# Substitutions in a minibinder against a flavin reductase like protein

The target is a bacterial flavin reductase like domain-containing protein.

Target sequence: MNEQAEAAKKTTLRTIPYGLYVLGVKDGDQINAGTVNWVTQTAFAPPLVAIGVKKDSGLYASLKNSGTCALSFLESGQKDVAFAFFKPTTVEGNTVNGQAFETYETGAPVITSAPAWIEAKVVGEVDTGDHSCVVVEVTNAATKREFTLLTLDEVGVKYGG

Starting binder sequence: GRQEEIDELIEVVVKYYEKNGGSDIQEFTVIIKFILEKMNLTKKEFKKEAKKYLKKKGFSKKEQKENMDFIKKVIKEIEEEEKQQ

Modelled complex:
């Protein structure tokens, strides 16, 4: 790819609007959780969501081993929650990285302060890049309140390209 | 206080690098930009604070160099992105 095309690729891909979420996984007796932004619905029936997950991460390894997960939807104003999950996962009582969490059907951590969440099972992936495109089928969900999704634009950062 | 908070945020960068390596440099630009904004730090001040943190925590000279070389690489990437906006 020439320099002009490479620059255009970066500029163009960075226009994609991303939300911010916490992906949680129960892997045996361990909990892993991390902030993700590459999330989109891809089907209604069954309800499918694609999630980009860094392949050389503990979160990805846990997700592959478990086959299930939870995705907490962060709302406007929750950038500190998103930041907390760039840290290595630490669990202390009913908190993960200092954030209260609950568990439902999968055992994966759901961040209590999040206005909405889903639980899901892995149904496939495309793993040819540095992030795997993991496709999950939604198996459980809750919306606690109306909310505006936290976005990269609100946080003032760019990711992609 | 302020210094303790700065140290905790630098620890996030250093521990993330130790656990995951530096292959996703864009992720580190996000993390460091958040720290700069939250603590009202310049890039120069952040580098100085990171060097001080690594020394205080007893990192070997080799480890200090590796971490600082990576942090400088991330800062350079942030600067390049700012020129293109």
């Amino acid at each position: 790819m020439n320099e002009q095309a490479e620059a255009a690729k970066k500029t163009t891909l960075r226009t994609i609007p991303y939300g911010l979420y916490v992906l949680g996984v129960k892997d045996g007796d361990q909990i892993n959780a991390g902030t993700v932004n590459w999330v989109t619905q891809t089907a209604f029936a069954p309800p499918l969501v694609a999630i980009g997950v860094k392949k050389d991460s503990g979160l990805y390894a846990s997700l592959k081993n478990s086959g299930t997960c939870a995705l907490s939807f962060l709302e406007s104003g929750q950038k500190d929650v998103a930041f907390a999950f760039f840290k290595p996962t630490t669990v202390e009582g009913n908190t993960v990285n200092g954030q209260a969490f609950e568990t439902y059907e999968t055992g994966a951590p759901v961040i209590t302060s999040a206005p909405a969440w889903i639980e899901a099972k892995v149904v496939g992936e495309v793993d040819t890049g540095d992030h795997s495109c993991v496709v999950v089928e939604v198996t459980n969900a809750a919306t606690k309140r109306e909310f505006t999704l936290l976005t990269l634009d609100e946080v003032g950062v760019k990711y992609g390209g | 206080g302020r210094q303790e908070e700065i140290d905790e945020l630098i620890e996030v960068v250093v521990k993330y690098y130790e656990k995951n390596g530096g292959s996703d440099i864009q992720e580190f630009t996000v993390i460091i930009k958040f720290i700069l904004e939250k603590m009202n730090l310049t890039k120069k001040e952040f580098k100085k604070e990171a060097k001080k943190y690594l020394k205080k925590k007893g990192f070997s000279k080799k480890e200090q160099k590796e971490n600082m070389d990576f942090i400088k690489k991330v800062i350079k990437e942030i600067e390049e992105e700012e020129k293109q906006q």

Everything said here about structures and binding outcomes is computed, not measured.

Round 1. The starting design is the first reference, the best design so far, on which the next variant is built and judged. The substitution D24N, in a binder loop, is predicted to be damaging. D24 lies against target K54 and hydrogen bonds to target Y159, whereas the N24 variant cannot be placed reliably on the target. Asparagine keeps the size of aspartate but lacks its charge, which may matter beside a lysine in this version of the interface. The reference stays.

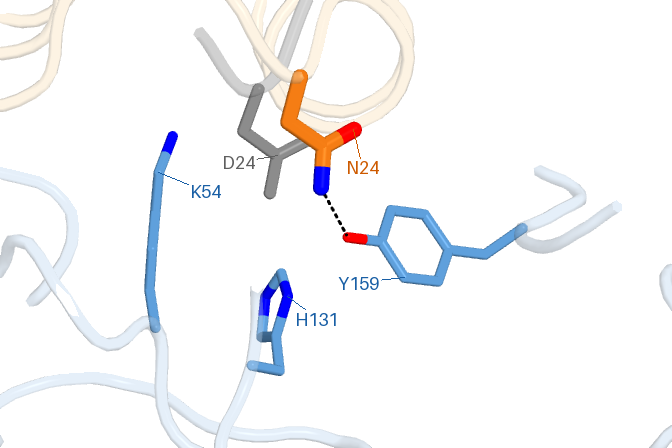
D24N, with the old side chain in gray, the new one in orange, and target K54, H131 and Y159 in blue. Here and below, any dashes link polar atoms that lie close in one sampled model; only those that persist from model to model count as bonds in the text.

Round 2. F34Y, in helix 2, is predicted to be advantageous. F34 rests on target K79 and F83. Tyrosine keeps the ring against F83 and adds a hydrogen bond to target D80, while binder E37 gains a salt bridge with K79. A ring tipped with a hydroxyl seems well suited to a spot where aromatic and acidic residues sit together. This variant becomes the reference.

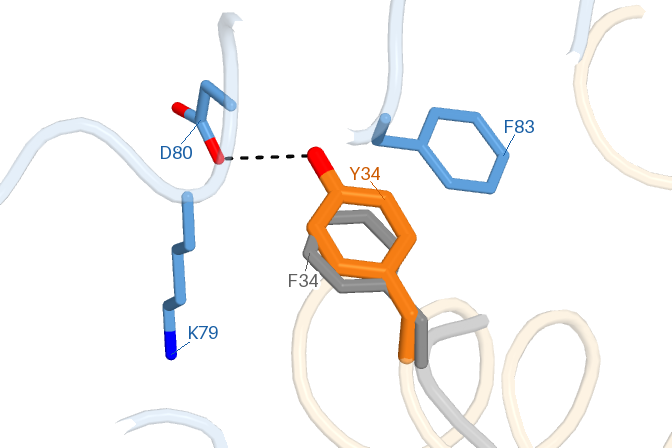
F34Y beside target K79, D80 and F83.

Round 3. K38M, also in helix 2, is predicted to be severely damaging. K38 forms a salt bridge with target D80, and with methionine there the model finds no dependable binding arrangement. Methionine has a similar reach but no charge, so the missing ion pair is a likely cause. K38 is retained.

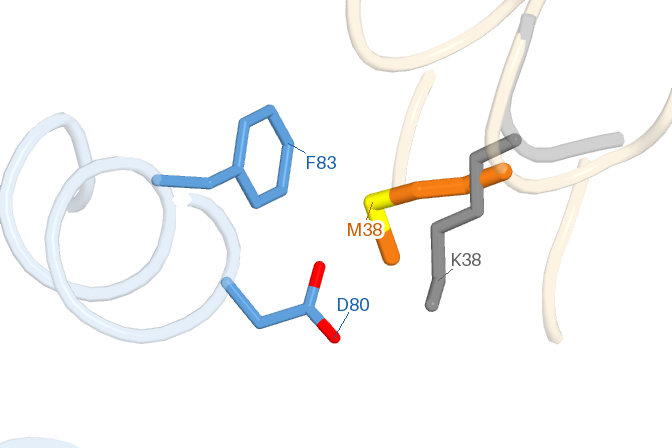
K38M with target D80 and F83.

Round 4. Two helix 2 substitutions, Q26E and E37Y, are together predicted to be strongly damaging. Q26 hydrogen bonds to target R14 and the backbone of target G160 and touches target Y159, while E37 pairs with target K79. The variant's placement is uncertain. Glutamate lacks the hydrogen bond donor of glutamine, and tyrosine cannot keep the salt bridge, so either could be responsible. Neither is kept.

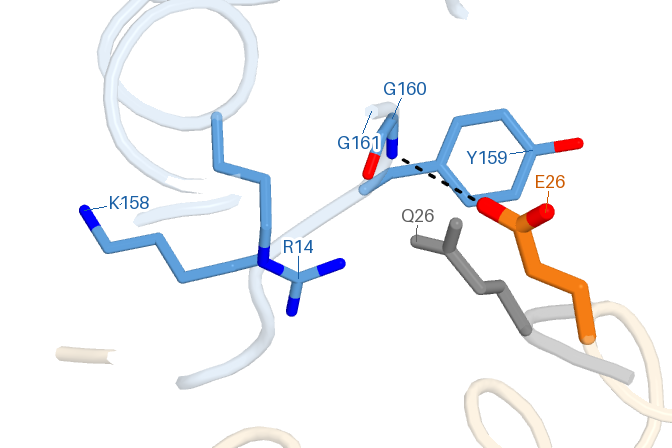
Q26E among target R14, K158, Y159, G160 and G161.

Round 5. The loop substitution D24I is predicted to be damaging. Aspartate touches and hydrogen bonds to target Y159. Isoleucine lies against target D130 instead, and binder E27 gains packing against target K54. Trading a hydrogen bond for a nonpolar group beside an acid is probably a poor exchange, and the reference is unchanged.

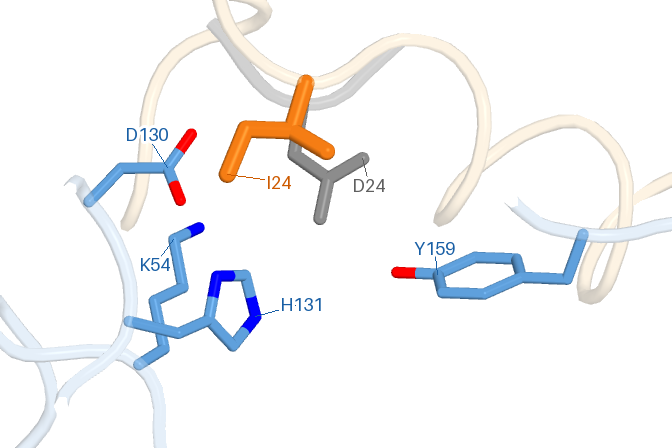
D24I near target K54, D130, H131 and Y159.

Round 6. Made together in helix 2, E27I and V30L are predicted to be tolerated, with no clear change. Position 27 gives up a salt bridge with target K54 but stays on target F86. L30 keeps valine's contact with target V157 and also reaches F86, while binder K33 loses touch with V157. Added nonpolar contact may roughly offset the losses. The pair is not carried forward.

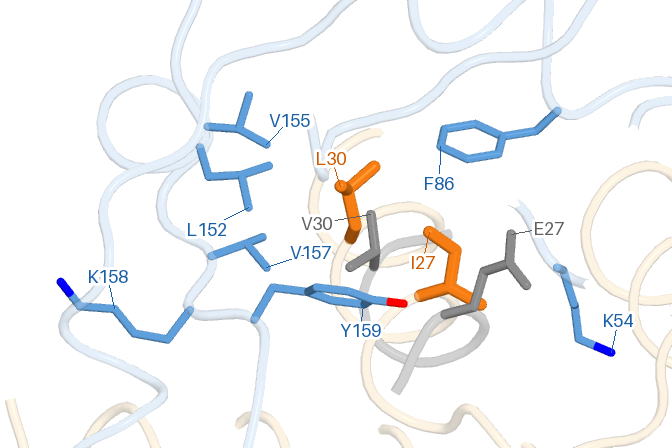
V30L and E27I with target K54, F86, L152, V155, V157, K158 and Y159.

Round 7. I35Q, in helix 2, is predicted to be highly damaging. I35 sits against target F83, whereas glutamine makes no lasting contact. Binder L9 also leaves F83, V12 leaves target K87, and D24 loses its hydrogen bond to target Y159. New contacts, from binder D24, V30 and E77 to target K54, F83 and R14 respectively, do not compensate. A polar amide probably unsettles the nonpolar cluster around F83, and I35 stays.

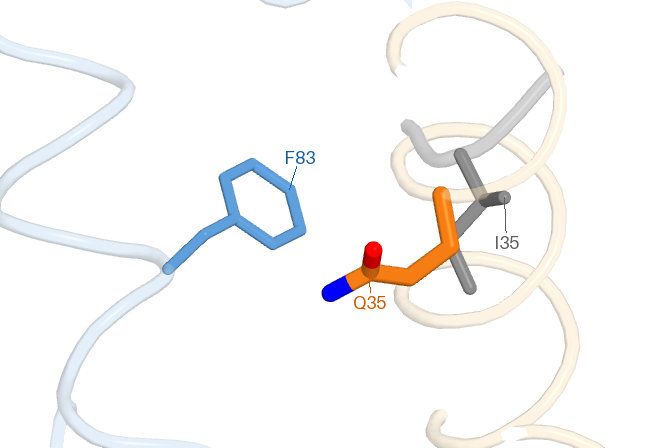
I35Q next to target F83.

Round 8. In helix 2, Q26Y is predicted to be damaging. Tyrosine still touches target R14, Y159 and G160, but glutamine's hydrogen bonds to R14 and the G160 backbone are gone. Bulk apparently cannot replace these polar links, and the reference keeps Q26.

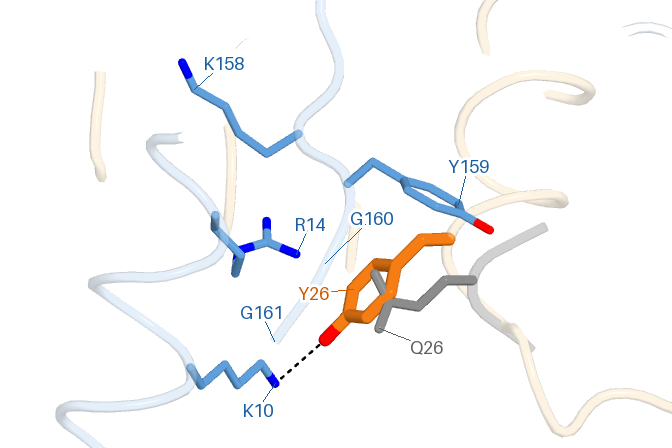
Q26Y among target K10, R14, K158, Y159, G160 and G161.

Round 9. Y34E is predicted to be severely damaging. In the reference, this helix 2 tyrosine lies on target F83 and hydrogen bonds to target D80. With glutamate, no trustworthy complex emerges, plausibly because the ring is lost and a negative charge would face D80. The substitution is dropped.

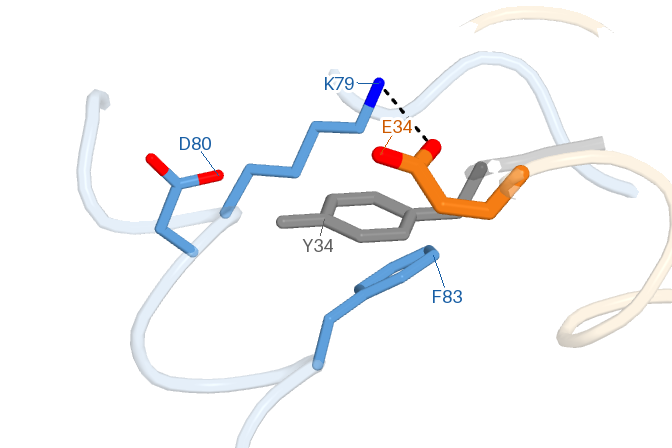
Y34E with target K79, D80 and F83.

Round 10. At the same position, Y34D is predicted to be strongly damaging. The binder again has no reliable placement. Like glutamate, the shorter aspartate offers no ring to target F83 and no donor to target D80, which suggests that the trouble lies in the acid's chemistry more than its length. Y34 remains.

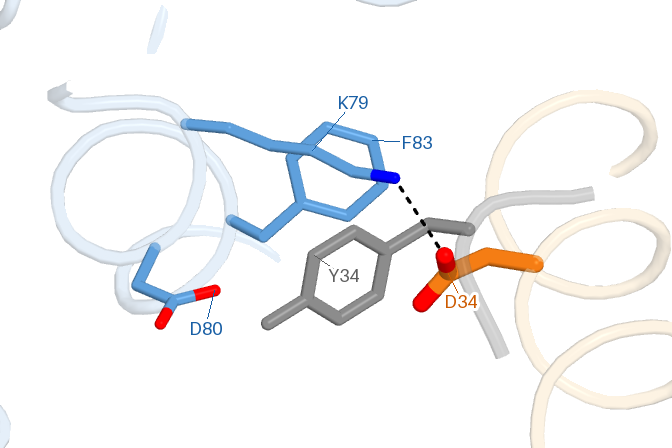
Y34D with target K79, D80 and F83.

Round 11. Q26A, in helix 2, is predicted to be damaging. Alanine keeps only the contact with target Y159, losing the hydrogen bonds to target R14 and G160. A new salt bridge from binder E77 to R14 does not make up the difference. With both a small and a large replacement falling short, the amide itself appears to matter, and Q26 stays.

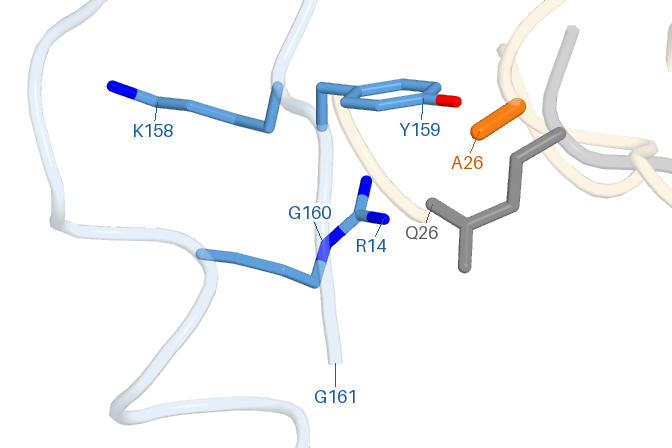
Q26A among target R14, K158, Y159, G160 and G161.

Round 12. The helix 4 substitution E81N is predicted to be advantageous. Glutamate's salt bridge with target R14 becomes a hydrogen bond, and asparagine also rests against target K158 and bonds to its backbone. An amide can both donate and accept hydrogen bonds, which may suit this target loop. Elsewhere, binder V30 shifts from target V157 to L152 and binder K33 meets target V155, while binder D24 and I31 lose packing with target Y159 and F83, respectively. E81N joins the reference.

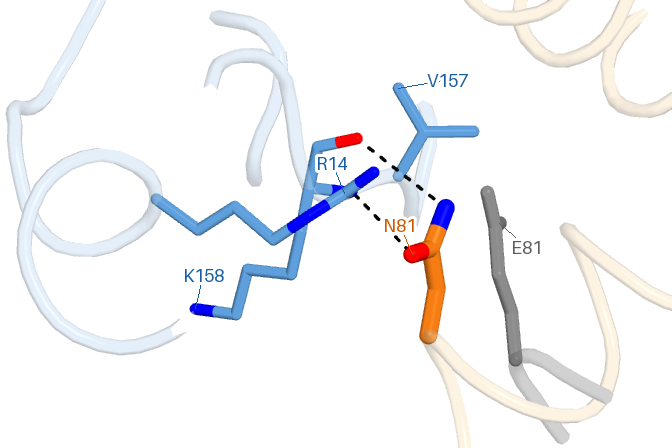
E81N beside target R14, V157 and K158.

Round 13. Combining V12Y in helix 1 with Q26I in helix 2 is predicted to be highly damaging. V12 fits against target F83 and K87, and Q26 touches target Y159 and bonds to the target's G160 backbone. The variant's position on the target is unresolved. Tyrosine may crowd the first site and isoleucine cannot hydrogen bond at the second, but their effects cannot be separated. Both are discarded.

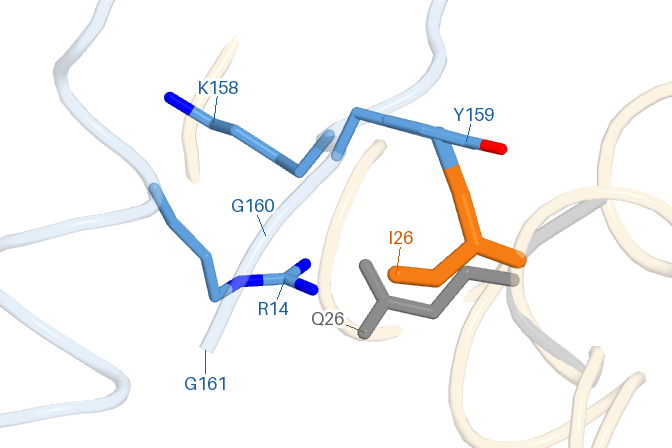
Q26I among target R14, K158, Y159, G160 and G161.

Round 14. T29M, in helix 2, is predicted to be advantageous. Threonine only grazes target V157, and methionine makes similarly faint contact with target R14, V157 and K158. Binder V30 returns to V157, while N81 loses its hydrogen bond to R14. The longer, flexible side chain may fill space along the target loop, though the contacts do not clearly explain the gain. The reference now includes M29.

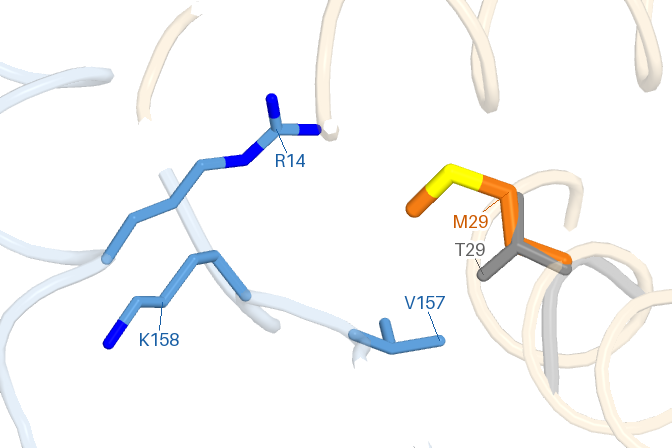
T29M near target R14, V157 and K158.

Round 15. E37R in helix 2 and Q85Y at the binder's C terminus are jointly predicted to be damaging. R37 exchanges the salt bridge with target K79 for hydrogen bonds to the backbone of target E154 and V155. Y85 stays against target K158 but loses glutamine's bond to the target's G156 backbone. Binder K33 also goes from bonding with G156 to merely touching it, and M29 settles onto target V157. The lost polar links may outweigh the gains, although neither substitution can be singled out. The reference stands.

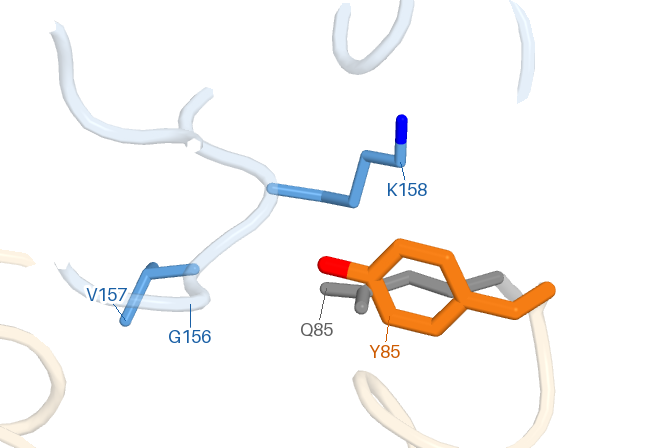
Q85Y with target G156, V157 and K158.

Round 16. D24N, now made on the current reference, is predicted to be tolerated, leaving the design about level. Here the loop aspartate forms a salt bridge with target K54, while asparagine only brushes target K54, H131 and Y159. The hydrogen bond to Y159 that was at stake in round 1 is already absent, which may explain the milder result. A substitution's effect can depend on the sequence around it. The reference keeps D24.

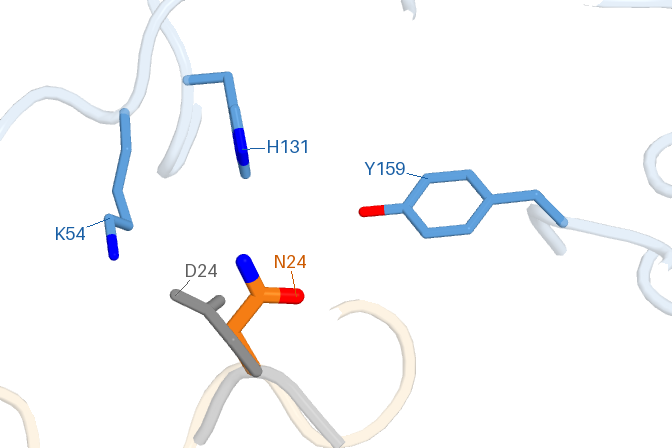
D24N beside target K54, H131 and Y159.

Round 17. Together, K19R in helix 1 and E27L in helix 2 are predicted to be advantageous. K19 has no persistent target contact, but arginine hydrogen bonds to the backbone of target F86 and leans on target P88. L27 keeps glutamate's contact with F86 and adds target N37. Binder V12 also reaches F86, the N20 backbone bonds to target K54, and D24 bonds to target H131. In return, binder Q26 leaves target G160 and V30 leaves target L152. Fuller enclosure of F86 is a plausible reason for the gain, which belongs to the pair. Both enter the reference.

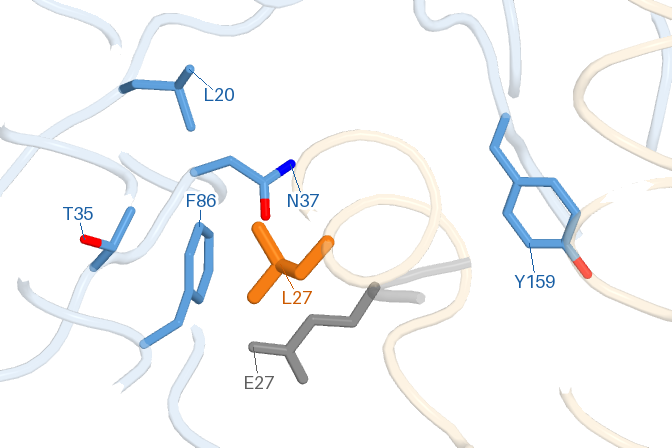
E27L with target L20, T35, N37, F86 and Y159.

This last reference is the best design overall. It carries K19R, E27L, T29M, F34Y and E81N, has a confidently modelled interface, and is predicted to be far better than the start.

Final binder sequence: GRQEEIDELIEVVVKYYERNGGSDIQLFMVIIKYILEKMNLTKKEFKKEAKKYLKKKGFSKKEQKENMDFIKKVIKEIEENEKQQ

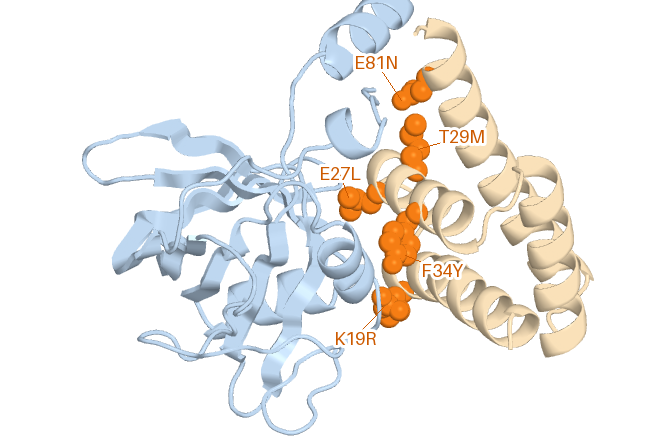
The final complex, with the target in pale blue, the binder in pale orange and side chains that differ from the start as orange spheres.

The predictions favor a binder that covers target F83 and F86 with nonpolar and aromatic side chains. Binder L9, V12, Y34 and I35 surround F83, while V12, Y16, L27, V30 and I31 meet F86. At the rim, they favor tyrosine at binder position 34 to bond with target D80, lysine at 38 and, less certainly, an acid at 37 facing target K79. Arginine at 19, which reaches the target backbone, is favored in combination with leucine at 27.

Along the target loop from V157 to Y159, the models prefer glutamine at binder position 26, methionine at 29 and asparagine at 81. Both amides form hydrogen bonds in the final complex, Q26 now to target N37 and N81 to the backbone of target K158. Aspartate is the safest of the residues tried at binder position 24. The predictions argue against an acid at 34, a polar residue such as glutamine at 35, removing the charge at 38, and trading the amide at 26 for a side chain that only packs.